Minibinder variants against chelonianin

The starting design is a 92-residue helical minibinder that rests its first, second and fourth helices against loops and a neighbouring strand of chelonianin, from the loggerhead turtle Caretta caretta. All structures and binding effects described here come from computation, and none has been measured.

Target sequence: QGDKRDICRLPPEQGPCKGRIPRYFYNPASRMCESFIYGGCKGNKNNFKTKAECVRACRPPERPGVCPKTSGPGICLHGCDSDSDCKEGQKCCFDGCGYICLTVAPSGSP

Starting binder sequence: SLLSKLLINDIVKATKEILEKNAELRANGVSYEEARKEIKKLVQEKVKELKEKYPNRDFSYEELRKKAHRELSGFEERDIDAAVWELAKMLQ

In silico complex, binder last:
């Protein structure tokens, strides 16, 4: 409890070994996974072999599907921060004024 | 507990006021930018009032959500969910 999410805020650490191994870390300032050079030993857990692994570990997952078009005026409320705040089958969608959880609509022709 | 039920009742009242304000702003044709500012201001005022009245805020989110849907059924369910979520998150 309390420690699991902290790895994403650790600084990138090269460590004392003399390797020059490209790795990825999550940068909370940019909110992106960025590369750094890892020495090959020690360091910390904010250290991933691929960008995809870093994204899975440190960025909130985005659910598949597309936000439906809404008709009429949106509601100006902050009803979610990410898809994980919503029920299964819903995404956190902008409705013209705020963010609400909406059931995923299938992609369709205009 | 009785205290958590009183808090839930007051959150539902705040939710109703927020949803009514949103409906008023839409009926008056207020721009989205202005509506967002007015709704944010009202939410912040309600959260401040609730924090002052209830320094210890232990409540069941699911109980709150169920009560809000029962009492505010004249509003769209997704709108009720959004207002309840925002208030609950800011009270934690």
């Amino acid at each position: 409890q309390g420690d699991k999410r902290d790895i994403c805020r650790l600084p990138p650490e090269q460590g004392p070994c003399k390797g020059r191994i490209p790795r990825y870390f999550y940068n909370p300032a940019s909110r992106m996974c960025e590369s750094f050079i890892y020495g090959g030993c020690k360091g910390n857990k904010n250290n991933f072999k691929t960008k995809a692994e870093c994204v899975r570990a440190c960025r909130p997952p985005e659910r598949p599907g597309v936000c439906p078009k809404t008709s009429g005026p949106g509601i100006c409320l902050h009803g979610c921060d990410s898809d994980s705040d919503c029920k299964e089958g819903q995404k956190c969608c902008f409705d013209g004024c705020g963010y609400i959880c909406l059931t995923v609509a299938p992609s369709g022709s205009p | 507990s009785l205290l958590s039920k009183l808090l839930i009742n007051d959150i539902v009242k705040a939710t109703k006021e927020i949803l009514e304000k949103n409906a008023e702003l839409r009926a008056n044709g207020v721009s989205y930018e202005e509506a967002r500012k007015e709704i944010k201001k009202l939410v912040q005022e309600k959260v401040k009032e609730l924090k002052e009245k209830y320094p210890n805020r232990d409540f069941s989110y699911e109980e709150l959500r169920k009560k809000a849907h029962r009492e505010l059924s004249g509003f769209e369910e997704r709108d009720i969910d959004a207002a309840v979520w925002e208030l609950a998150k800011m009270l934690q």

The target loop from P73 to G79 runs through the middle of the site. Binder N22, R26, Y32, R36 and I39 meet its first part, with Y32 and R36 also reaching target C97. The binder's fourth helix covers target I75, L77, I100 and L102 and extends toward target D81 and D85. Each mutant is built on the best design so far, the incumbent, and compared with it. Edits always refer to the binder.

W85Y is predicted to be deleterious. The tryptophan, late in the fourth helix, lies across target H78, G79, C80, D81 and D85. A smaller ring may cover that patch less well, but the mutant cannot be placed reliably on the target, so this is conjecture.

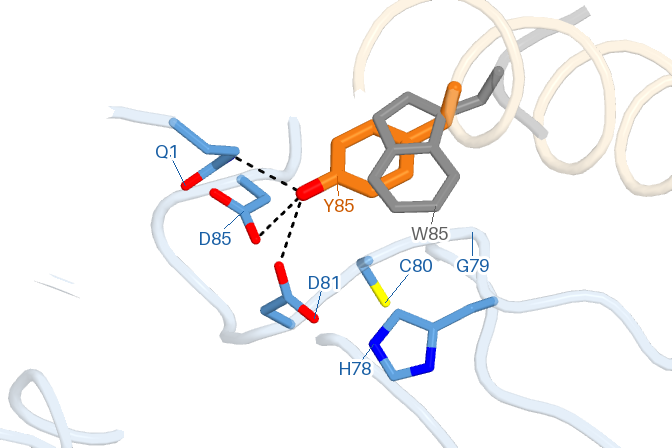
W85Y near target H78, G79, C80, D81 and D85, with the old side chain gray, the new one orange and target residues blue. Each close-up shows one of several predicted models, with close polar atoms joined by dashes; only those that persist from model to model count as bonds in the text.

V43K/R78K is predicted to be neutral. Binder position 43, in the second helix, only grazes the target with either side chain, and lysine at 78 lies against target I100 and L102 as arginine does. Binder R26 and Y32 lose their hydrogen bonds to the target backbone while contacts form elsewhere, perhaps in compensation. The starting design remains the incumbent.

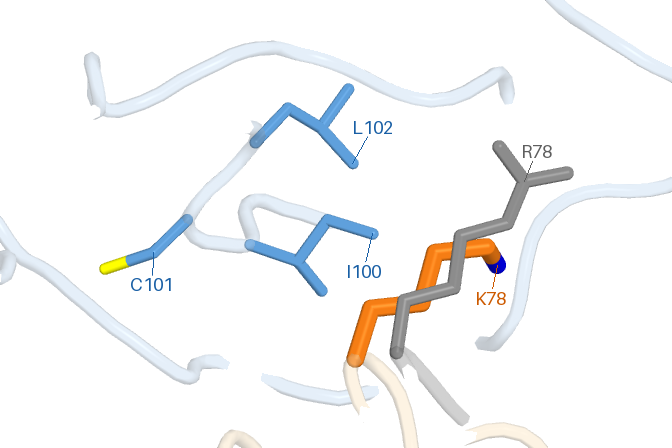
R78K beside target I100, C101 and L102.

With R26H/D79H, predicted binding is far stronger, and this mutant becomes the incumbent. In the first helix, H26 stays against target P73 but lacks the arginine's hydrogen bond to its backbone. In the fourth, H79 touches target I75, as the aspartate does. These contacts do not explain the gain. Removing a negative charge from beside a hydrophobic side chain could help, although this mutant alone cannot separate the edits.

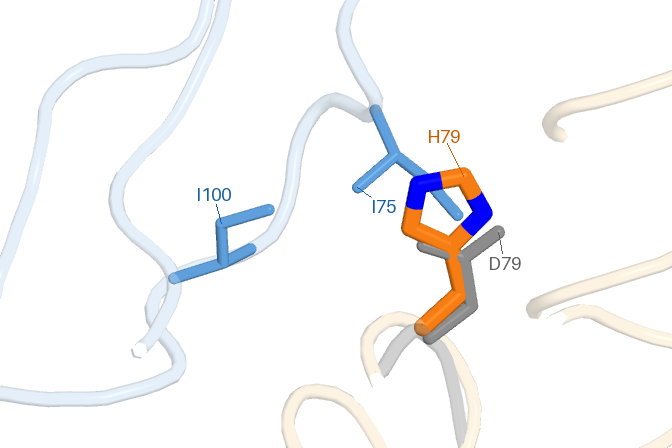
D79H with target I75 and I100.

H79D/W85R ranks about level with the incumbent and is not kept. The binder shifts, and R85 trades the tryptophan's broad contact for hydrogen bonds to the backbone of target G79 and D85 and a contact with target C101. The restored binder D79 sits near target D95, another negative charge. A favorable edit and an unfavorable one may be cancelling.

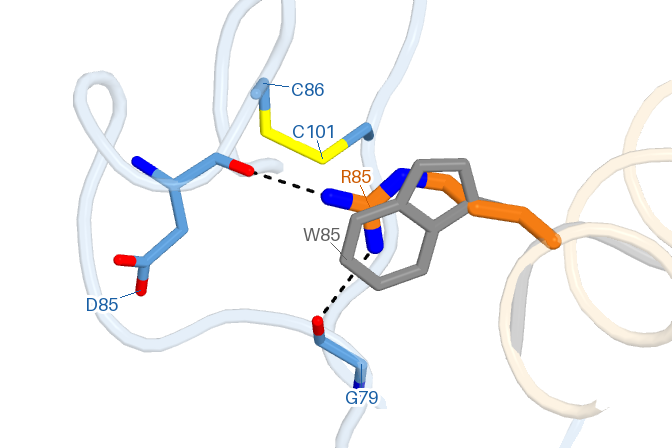
W85R with target G79, D85, C86 and C101, the old binder overlaid on the new pose.

Y32T is expected to hurt. The tyrosine, in the second helix, hydrogen bonds to the backbone of target G74 and leans on target G96 and C97. The shorter threonine keeps only C97, and binder K89 also loses its salt bridge to target D81. In this pose, the tyrosine's reach appears useful.

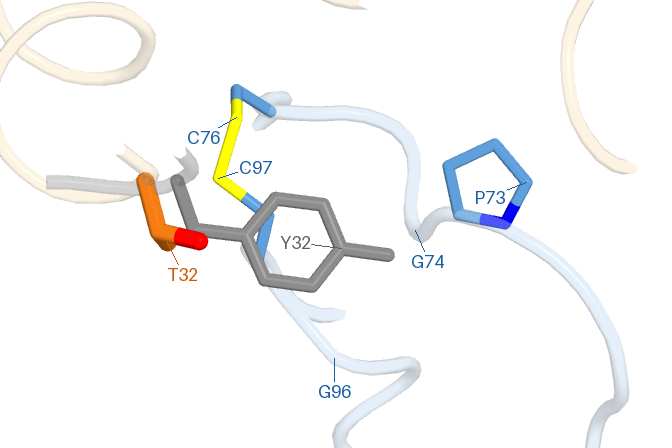
Y32T among target P73, G74, C76, G96 and C97.

Predicted affinity is lower for R36M. The arginine, also in the second helix, donates a hydrogen bond to the backbone of target C97. In a shifted pose, methionine spreads over target C76, L77, H78, C97 and G98, but its side chain cannot make that bond. Wider nonpolar contact seems a poor substitute for this polar anchor.

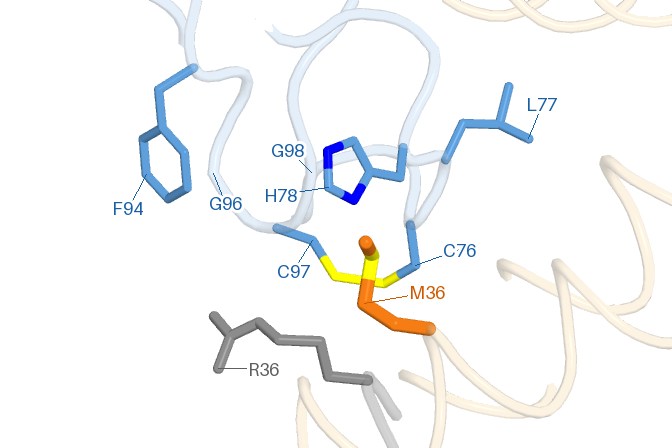
R36M with target C76, L77, H78, C97 and G98.

W85R alone ranks better and is carried forward with R26H/D79H. The arginine holds no consistent contact with the target here, so the benefit may be indirect. The binder settles differently: its N22 and H26 hydrogen bond to the backbone of target G74 in place of binder Y32, and binder R65 no longer sits near the like charge of target K87. Since the same edit brings no gain alongside H79D, histidine appears preferable to aspartate at binder position 79.

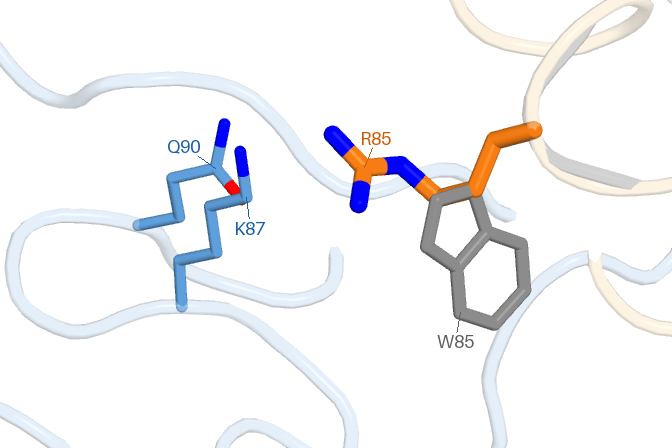
W85R with target K87 and Q90, the old binder superimposed on the new pose.

Y32A/E86R leaves predicted binding about the same, and the incumbent stands. Alanine at 32 only brushes target C97, while arginine at 86, in the fourth helix, keeps the contact with target L77 and adds a hydrogen bond to the backbone of target H78. That bond might offset a loss, or the tyrosine might matter less now that it no longer bonds to target G74.

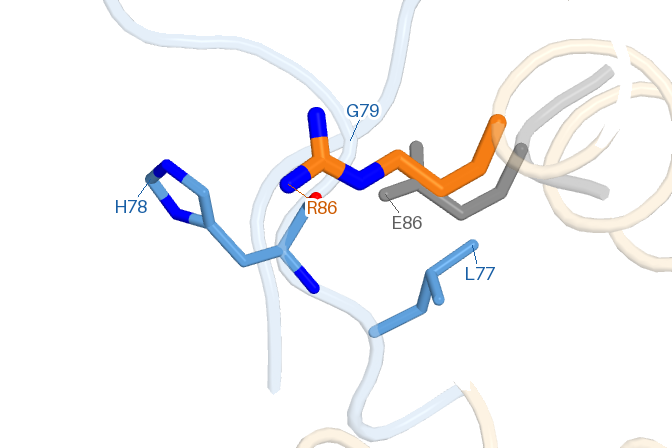
E86R next to target L77, H78 and G79.

A83W/E86G is predicted to be strongly deleterious, and it yields no dependable pose. In the incumbent, binder A83 just reaches target L77, and binder E86 rests against the same leucine. Tryptophan may be too large for the space, and glycine both removes a contact and tends to loosen a helix. Either edit, or both, could be responsible.

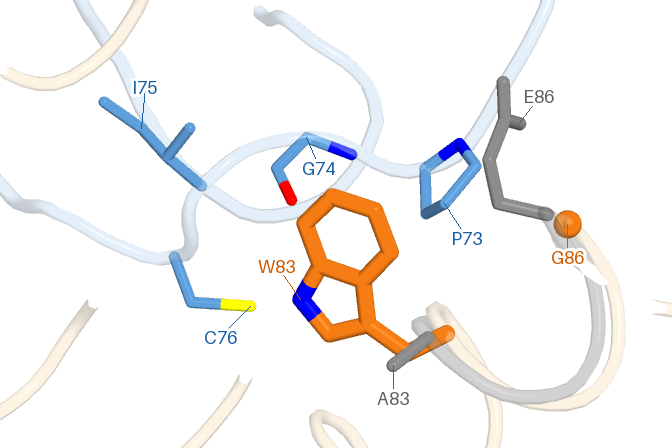
A83W/E86G with target P73, G74, I75 and C76, the old binder overlaid on the new pose.

R78K by itself is predicted to be neutral and is not adopted. The arginine now stretches along target T70, D95, I100 and L102 and forms a salt bridge with D95. Lysine retains only L102, and binder H79 loses its hydrogen bond to target D95. The contacts do not explain why these losses cost so little.

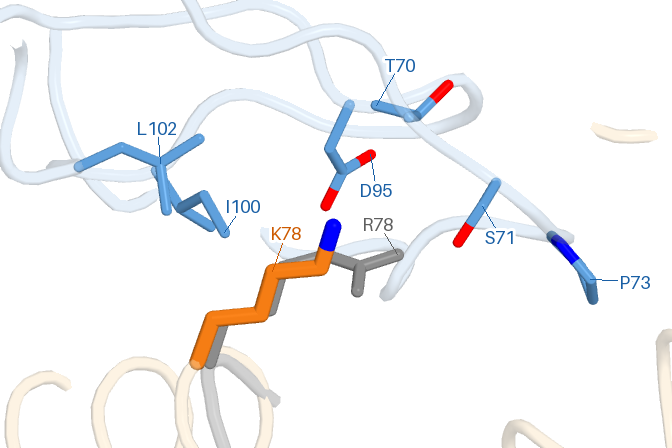
R78K among target T70, D95, I100 and L102.

A83V is expected to help slightly, and it joins the incumbent. Where alanine lightly touches target L77, valine skims both I75 and L77. A little more hydrophobic bulk plausibly fills the space beside these aliphatic side chains without crowding them.

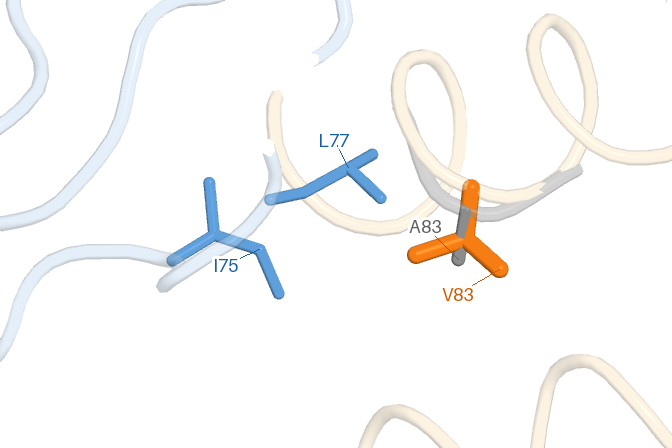
A83V beside target I75 and L77.

For R78K/A82G, predicted affinity is essentially unchanged, and neither edit is kept. Lysine preserves the salt bridge to target D95 and the contacts with I100 and L102, but gives up target T70 and a hydrogen bond to the backbone of target S71. Glycine at 82 has less contact with target I100 than alanine, while binder R85 picks up target C101. This side of the fourth helix seems to tolerate modest trimming.

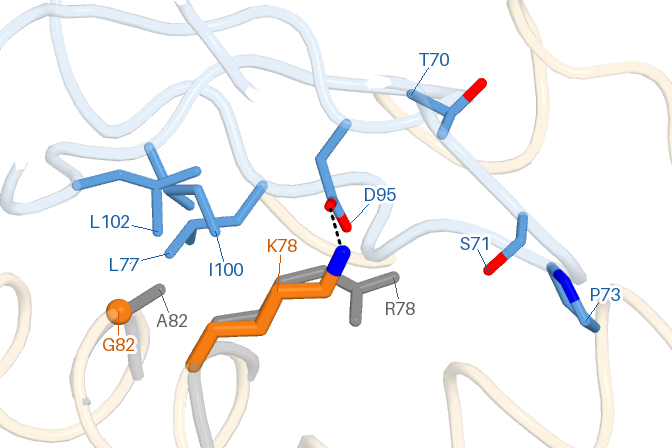
R78K/A82G with target T70, S71, L77, D95, I100 and L102.

Y32A/E76P ranks about the same as the incumbent, which stays. Binder position 76 lies in a loop and has no lasting contact with the target as either glutamate or proline. Alanine at 32 again surrenders most of the contact with target C97, this time with no new bond to compensate, which suggests that the ring is dispensable in the shifted pose.

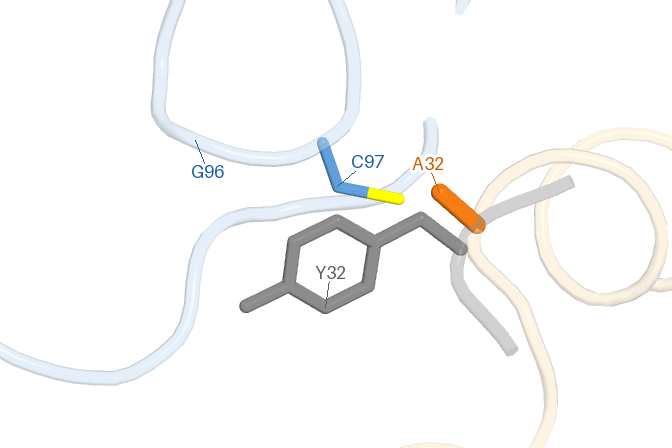
Y32A near target G96 and C97.

S60D is expected neither to help nor to hurt, and it is left out. Neither serine nor aspartate engages the target from this binder loop, which probably explains the indifference. Elsewhere, binder K89 gains a hydrogen bond to the backbone of target G79, and binder R78 loses touch with target I100.

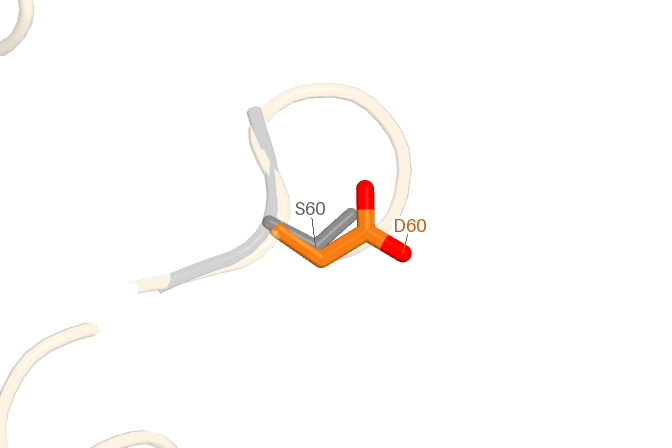
S60D, with no target residue near enough to be drawn.

The reversion H26R is predicted to be neutral, so histidine remains. Both side chains lie against target P73 and hydrogen bond to the backbone of target G74. Their equivalence here points to D79H as the likely source of the large gain from R26H/D79H.

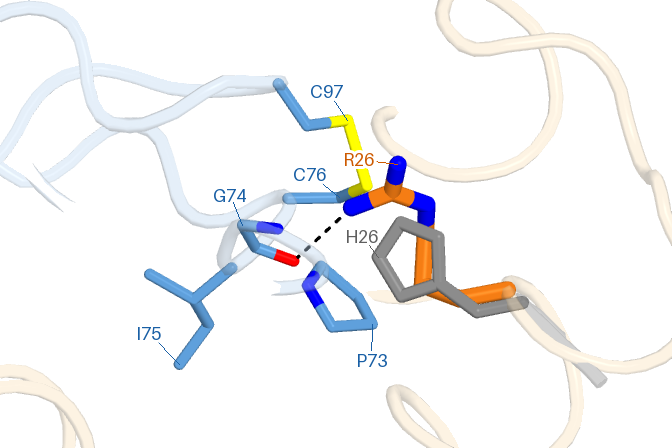
H26R with target P73, G74, I75, C76 and C97.

Predicted binding is far weaker for R36I/V83Y, whose position on the target is uncertain. An isoleucine side chain cannot replace the arginine's hydrogen bond to the backbone of target C97, and tyrosine puts a large ring where valine fits beside target I75 and L77. Both edits echo earlier unfavorable mutants, but their shares of the loss cannot be separated.

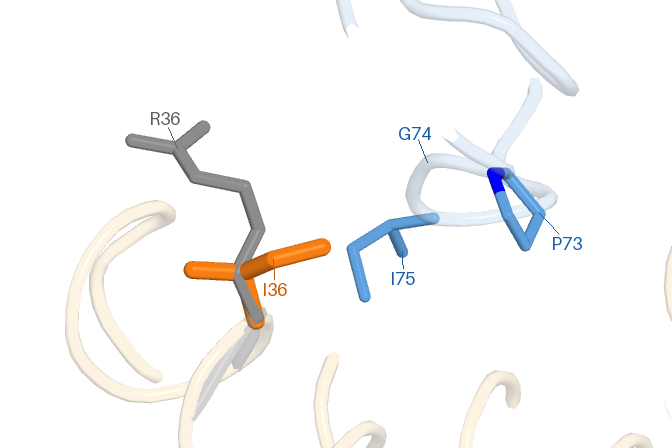
R36I with target P73, G74 and I75, the old binder superimposed on the new pose.

The best design overall carries R26H/D79H/A83V/W85R. It ranks far better than the starting design, and its interface is modelled with moderate confidence.

Final binder sequence: SLLSKLLINDIVKATKEILEKNAELHANGVSYEEARKEIKKLVQEKVKELKEKYPNRDFSYEELRKKAHRELSGFEERHIDAVVRELAKMLQ

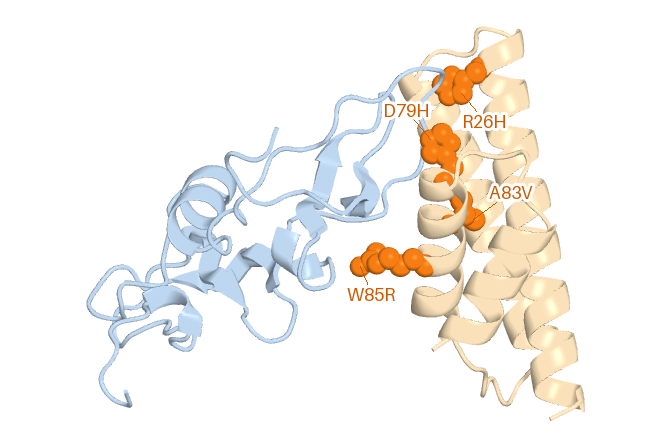
The whole final complex, with the target pale blue, the binder pale orange and the side chains that differ from the start as orange spheres.

The predictions favor a binder that hydrogen bonds to the exposed backbone of chelonianin's loops while covering target I75, C76 and L77. In the first two helices, binder N22 bonds to target G74 and C76, histidine or arginine at 26 bonds to target G74, and arginine at 36 anchors target C97. Binder A35 and I39 add nonpolar contact, although they and N22 are untested by edits.

On the fourth helix, the predictions favor histidine over aspartate at 79, where it meets target I75 and hydrogen bonds to the acidic target D95. They prefer a small hydrophobic residue such as valine at 83, and arginine over an aromatic residue at 85, where the final model shows bonds to the backbone of target G79 and D85. Either arginine or lysine serves at binder position 78, facing target D95, I100 and L102. Binder loop positions 60 and 76 accept the edits tried, and the tyrosine at 32 seems to matter only in the pose where it reaches target G74. The predictions argue against a negative charge at 79, a nonpolar replacement at 36 and, on the evidence of paired edits only, a bulky aromatic residue at 83 or glycine at 86.